# Mutating a minibinder against a Bacteroidota restriction enzyme domain protein

An isoleucine on a target strand sits at the heart of this site, pressed against a run of hydrophobic side chains from a 93-residue minibinder's second helix. The target is a Type I restriction enzyme R protein N-terminal domain-containing protein from Bacteroidota.

Target sequence: MSITPELNIPLYSSRLKVEDGIHFIFDEFRRKWVKLSPEEWVRQQFLMFLVKSLNYPASAIAVEKKLVYNGLTRRPDAVISGPNAALLMVIEFKKTDVVVDEKTFLQAATYISMLKTPYMLISNGLNHYCCYINRENNSISYLSKIPDYQELIDMVS

Starting binder: MKEKKNGVFIEVIEENLAEIFKYVNKEGDVKEIRNKSPIESDEWIFYLLRILFYLVKLKNSKDEKEREEAKKKIKEAIKELLEYIEEVEKERQ

Every structure and effect here comes from a computed prediction of the interface, not from measurement. Each round makes one binder mutation in the reference, meaning the best design so far.

## Leucine 52 to isoleucine

Up, down or flat: where does leucine 52 to isoleucine send predicted binding? Up, and this variant becomes the reference.

On the binder's second helix, both side chains rest against the target's Ile140 and Tyr142, but the pose shifts. Isoleucine branches closer to the backbone, which may seat the helix better, although the unchanged partners leave the cause uncertain.

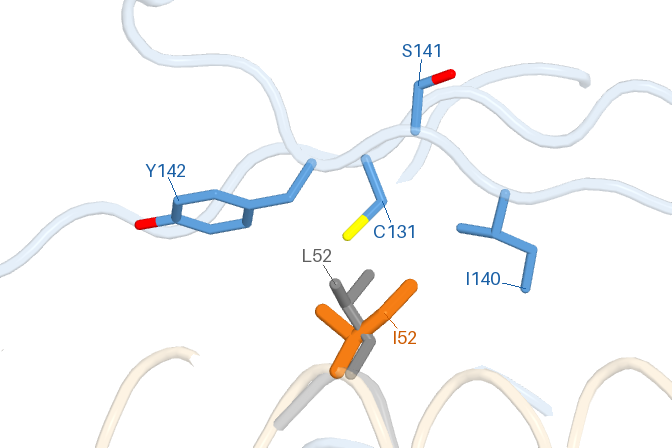
Leucine 52 to isoleucine, with the old side chain gray, the new one orange, and target residues Cys131, Ile140, Ser141 and Tyr142 blue. Each close-up shows one of several predicted models, with close polar atoms joined by dashes; only those that persist from model to model count as bonds in the text.

## Glutamate 14 to leucine

How does glutamate 14 to leucine look for binding? Very promising: predicted binding improves greatly, and the mutation is carried forward.

The glutamate, in a binder loop, has no stable partner, whereas leucine lies against the target's Asn138. The pose shifts too: binder Gly7 gains backbone hydrogen bonding with target Ser144, and binder Val8 meets target Ser141. Trading a charge for a nonpolar surface plausibly lets this whole stretch settle closer.

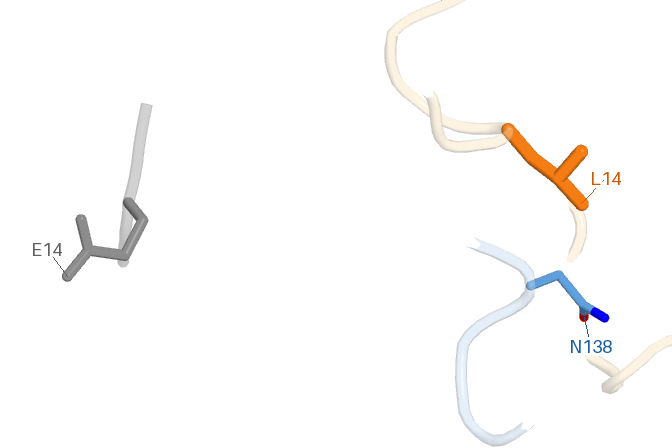
Glutamate 14 to leucine beside target Asn138, with the old binder laid onto the new pose.

## Isoleucine 13 to serine

Briefly, what does isoleucine 13 to serine do to predicted binding? It improves it, so serine joins the reference.

Both residues touch the target's Ser139 from the binder's first strand. A small hydroxyl side chain may suit that polar neighbor better than a bulky hydrocarbon, but no new contact accounts for the gain.

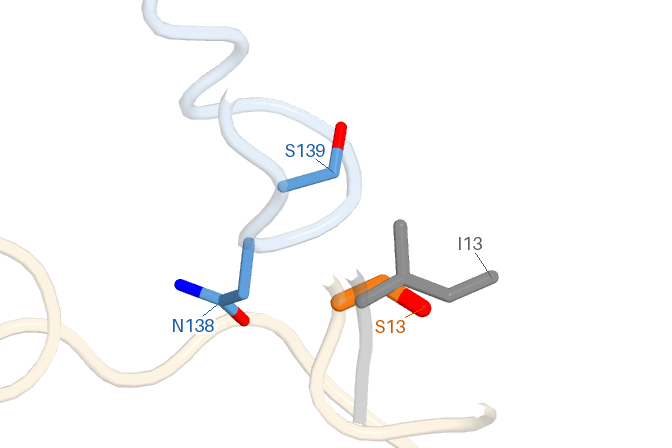
Isoleucine 13 to serine, with target Asn138 and Ser139.

## Alanine 77 to isoleucine

How does alanine 77 to isoleucine stack up against the reference? Roughly level in predicted binding, so alanine stays.

Neither residue engages the target steadily from the binder's third helix, leaving the added bulk without a partner. Binder Phe46 picks up target Leu106, to no evident benefit.

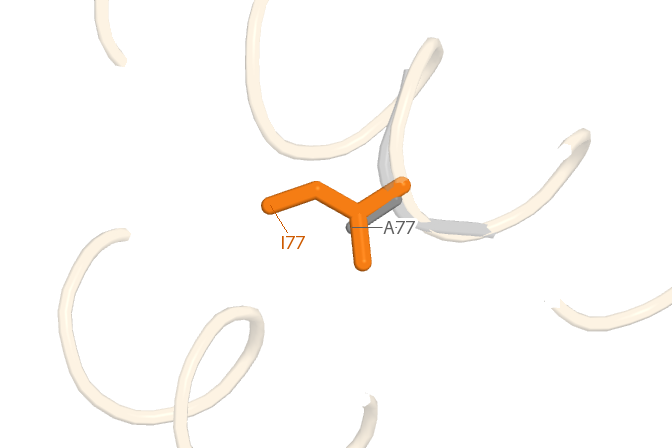
Alanine 77 to isoleucine, with no target residue near enough to draw.

## Valine 8 to lysine

Is it fair to say that valine 8 to lysine outperforms the reference? No; predicted binding is on par, and valine remains.

Lysine keeps this binder loop against the target's Ser141, while binder Val56 loses touch with target Tyr129. The position is probably exposed enough for water to accommodate a charge.

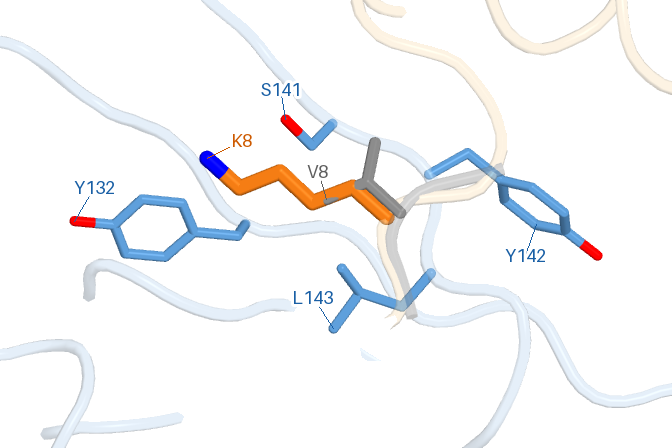
Valine 8 to lysine, with target Tyr132, Ser141, Tyr142 and Leu143.

## Valine 8 to tyrosine

Does valine 8 to tyrosine bring about stronger predicted binding? No; it matches the reference, which stands.

The ring retains the target's Ser141 and also reaches its Leu143. That extra contact may be too peripheral to matter.

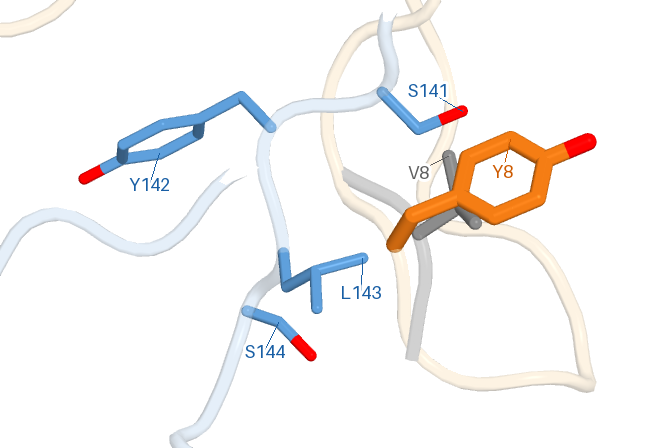
Valine 8 to tyrosine, with target Ser141, Tyr142, Leu143 and Ser144.

## Phenylalanine 53 to lysine

Does phenylalanine 53 to lysine move predicted binding up, move it down or leave it flat? Sharply down, and the mutation is dropped.

From the binder's second helix, phenylalanine lies against the target's Asp101, Glu102 and Phe105. The lysine variant cannot be placed reliably on the target, so its contacts are unknown. A charge beside the Phe105 ring is probably costly, despite the nearby acidic residues.

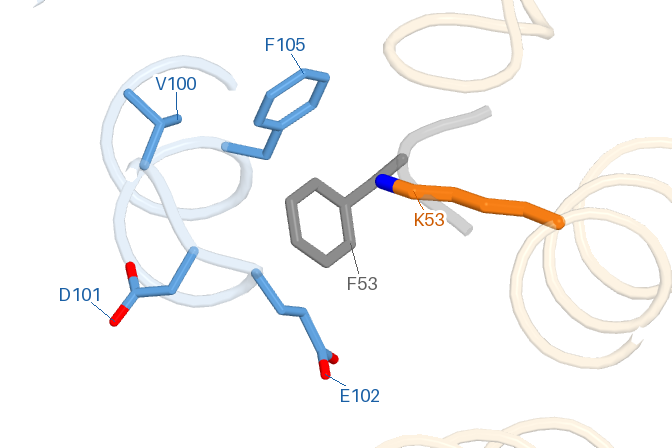
Phenylalanine 53 to lysine, laid onto the earlier design's pose, with target Val100, Asp101, Glu102 and Phe105.

## Aspartate 42 to leucine

What is the outlook for aspartate 42 to leucine? Poor: predicted binding deteriorates, so aspartate stays.

In the loop before the binder's second helix, aspartate hydrogen-bonds to the target's Ser113 and forms salt bridges with its Lys116 and Arg135. Leucine merely touches Ser113. Elsewhere, binder Phe46 gains target Leu106, while binder Ile10 and Val56 lose their packing against target Tyr142 and Tyr129, respectively. A wholly nonpolar side chain probably fits badly in this polar patch.

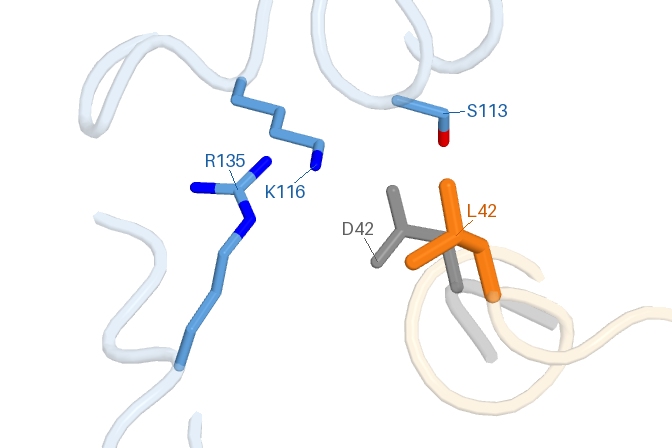
Aspartate 42 to leucine, with target Ser113, Lys116 and Arg135.

## Aspartate 42 to threonine

In short, what effect does aspartate 42 to threonine have on binding? Essentially none is predicted, and the reference holds.

Threonine also touches the target's Ser113 while giving up the hydrogen bond and salt bridges, and binder Val56 again leaves target Tyr129. Losing those bonds therefore cannot alone explain leucine's result. Threonine's hydroxyl may keep the position comfortably hydrated.

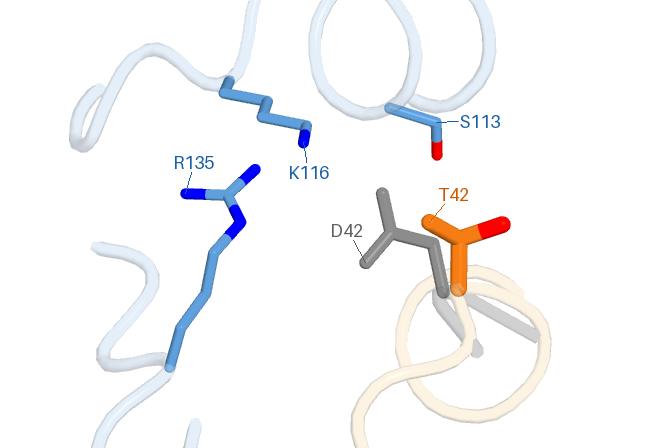
Aspartate 42 to threonine, with target Ser113, Lys116 and Arg135.

## Glutamate 11 to leucine

Where does glutamate 11 to leucine stand against the reference? About even in modelled binding, so it is not kept.

Either side chain, on the binder's first strand, only grazes the target's Ser139, Ile140 and Ser141. Binder Val56 also loses target Tyr129. Unlike at position 14, this exchange finds no firm new contact, which may be why it adds nothing.

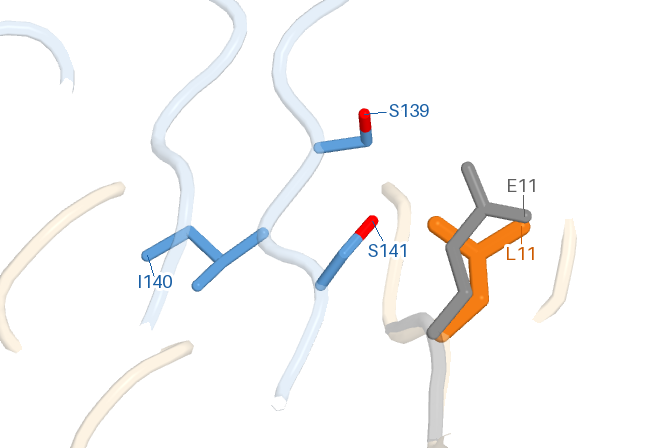
Glutamate 11 to leucine, with target Ser139, Ile140 and Ser141.

## Serine 37 to leucine

Is it true that serine 37 to leucine beats the reference? No; the two are predicted to bind comparably, and serine remains.

This binder loop position makes no lasting target contact with either residue, so the added hydrophobic surface apparently has nothing to cover.

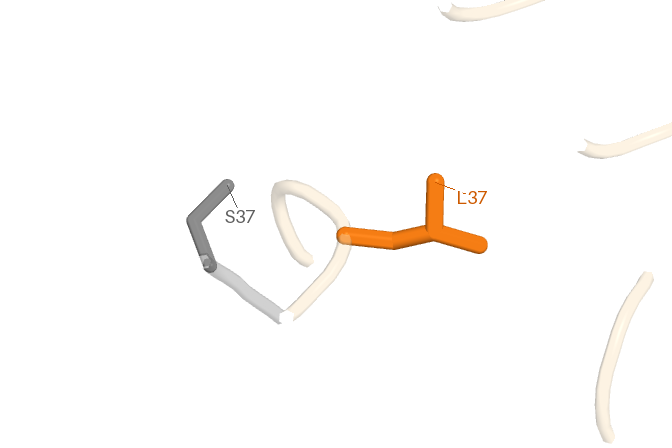
Serine 37 to leucine, with the old binder laid onto the new pose and no target residue close enough to draw.

## Arginine 50 to leucine

Does arginine 50 to leucine strengthen predicted binding? No; it stays about the same, and the reference keeps arginine.

On the binder's second helix, arginine both lies against the target's Glu102 and forms a salt bridge with it. Leucine preserves only the packing, and binder Val56 parts from target Tyr129. The bridge seems dispensable, perhaps because water competes for both charges.

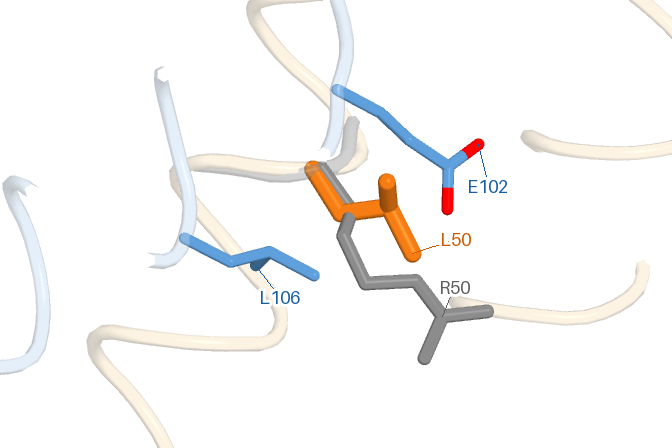
Arginine 50 to leucine, with target Glu102 and Leu106.

## Leucine 49 to methionine

Is predicted binding up, down or flat with leucine 49 to methionine? Flat, so leucine stays.

From the middle of the binder's second helix, leucine nestles among the target's Phe105, Ala109, Met120, Cys131 and Ile140. Methionine trades Phe105 and Cys131 for target Ile133 and keeps the rest. Its flexible, nonpolar chain appears to fill the same hollow in a different way.

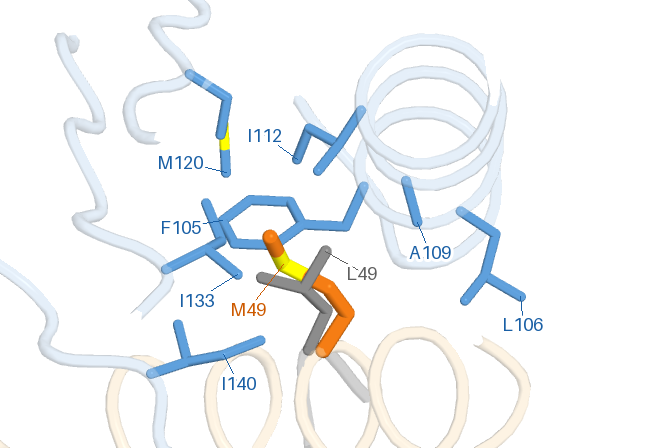
Leucine 49 to methionine, with target residues including Phe105, Ala109, Met120, Ile133 and Ile140.

## Proline 38 to lysine

How does proline 38 to lysine look? Unremarkable, with predicted binding and the reference both unchanged.

Proline only brushes the target's Asn138 from a binder loop, and lysine finds no regular partner. Binder Val56 loses target Tyr129. Little at the interface seems to depend on proline's rigidity here.

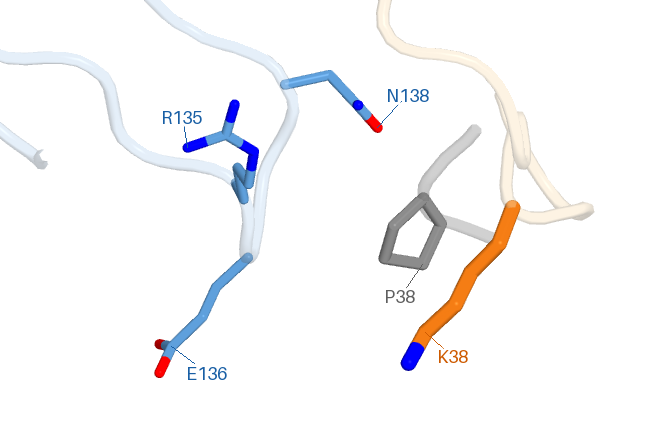
Proline 38 to lysine, with target Arg135, Glu136 and Asn138.

## Aspartate 42 to tyrosine

In brief, what does aspartate 42 to tyrosine do for computed binding? Nothing appreciable, so aspartate remains.

Tyrosine leans on the target's Ser113 without aspartate's hydrogen bond or salt bridges. Binder Phe46 gains target Leu106, and binder Val56 loses target Tyr129. Tyrosine and threonine differ greatly in size but share a hydroxyl that leucine lacks, suggesting that polarity matters more here than size or charge.

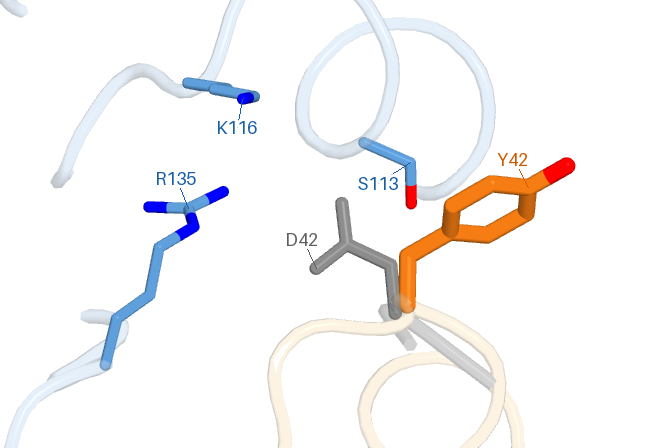
Aspartate 42 to tyrosine, with target Ser113, Lys116 and Arg135.

## Phenylalanine 53 to valine

How does phenylalanine 53 to valine compare with the reference? Roughly level in predicted binding, and phenylalanine is retained.

Valine gives up the target's Asp101 and Glu102 but still meets its Phe105. Again binder Phe46 gains target Leu106 as binder Val56 loses target Tyr129. Set beside lysine, this suggests that nonpolar contact with Phe105 is what counts, and that a ring is optional.

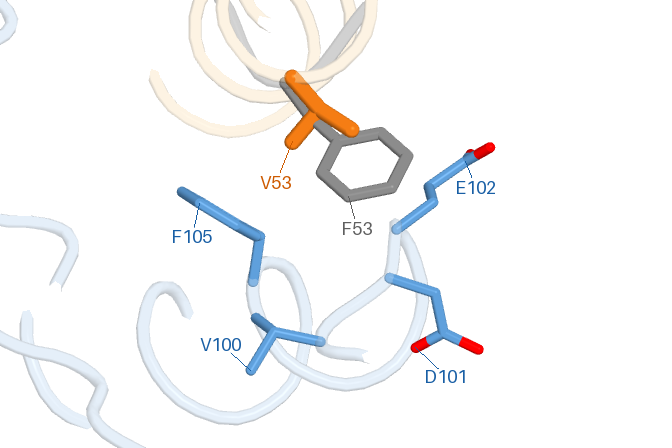
Phenylalanine 53 to valine, with target Val100, Asp101, Glu102 and Phe105.

## Isoleucine 52 to valine

Can isoleucine 52 to valine be said to outperform the reference? No; expected binding is on par, so isoleucine stays.

Valine still reaches the target's Ile140 and Tyr142. Binder Phe46 gains target Leu106, while binder Ile10 stops packing against target Tyr142. Valine shares isoleucine's branching near the backbone, consistent with shape explaining the earlier gain over leucine.

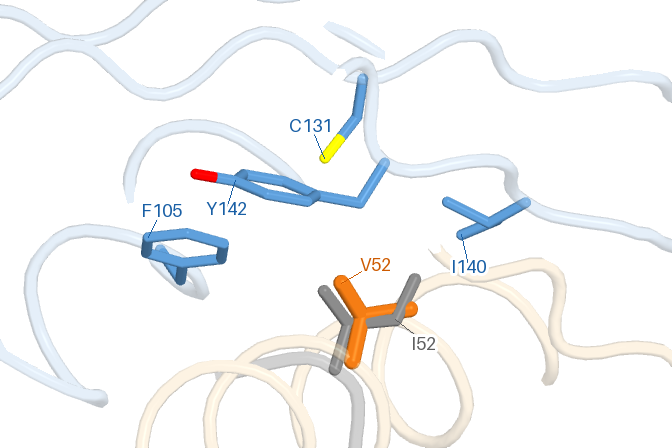
Isoleucine 52 to valine, with target Phe105, Cys131, Ile140 and Tyr142.

## Valine 8 to serine

Does valine 8 to serine yield tighter predicted binding? No; it matches the reference and is not adopted.

Serine loses valine's contact with the target's Ser141 and only skims its Tyr142 and Leu143. With lysine and tyrosine also tolerated, this loop side chain appears to contribute little.

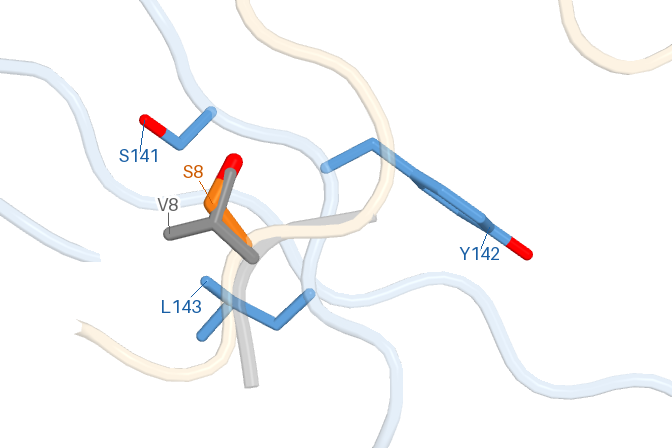
Valine 8 to serine, with target Ser141, Tyr142 and Leu143.

## What this target wants from a binder

The best design combines leucine 52 to isoleucine, glutamate 14 to leucine and isoleucine 13 to serine. It is predicted to bind far better than the start, with a confidently modelled interface.

Final binder: MKEKKNGVFIEVSLENLAEIFKYVNKEGDVKEIRNKSPIESDEWIFYLLRIIFYLVKLKNSKDEKEREEAKKKIKEAIKELLEYIEEVEKERQ

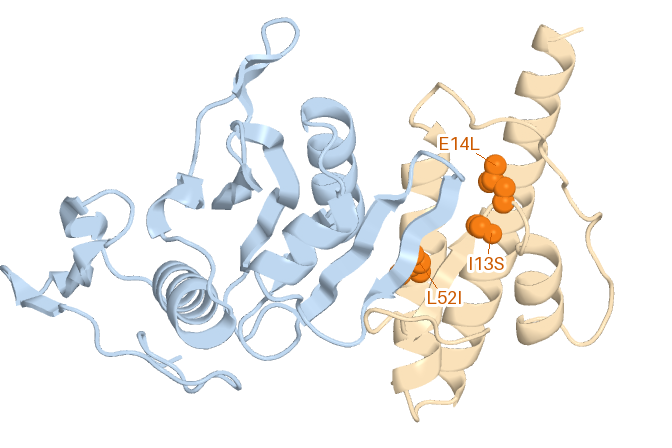
The whole final complex, with the target pale blue, the binder pale orange and the side chains that differ from the start as orange spheres.

The predictions favor a hydrophobic helix face over the target's Phe105, Ala109, Met120, Ile140 and Tyr142. On the binder, that means leucine or methionine at 49, isoleucine or valine at 52, and phenylalanine or valine at 53. Binder Trp44, Ile45, Phe46, Leu48 and Val56 extend this face, and binder Tyr54 hydrogen-bonds to target Glu102, though no round varies them.

Alongside the helix, the binder pairs backbone to backbone with the target: Gly7 with target Ser144, Phe9 and Ile10 with target Tyr142, and Val12 with target Ile140. At the end of this binder stretch, the predictions prefer serine to isoleucine at 13 and, strongly, leucine to glutamate at 14. At binder position 42 they favor a side chain with a polar group, charged or not.

The predictions argue against leucine at 42 and, above all, lysine at 53. They show no reward for the substitutions tried at the binder's peripheral positions 8, 11, 37, 38 and 77, and no clear need for the salt bridge at 50.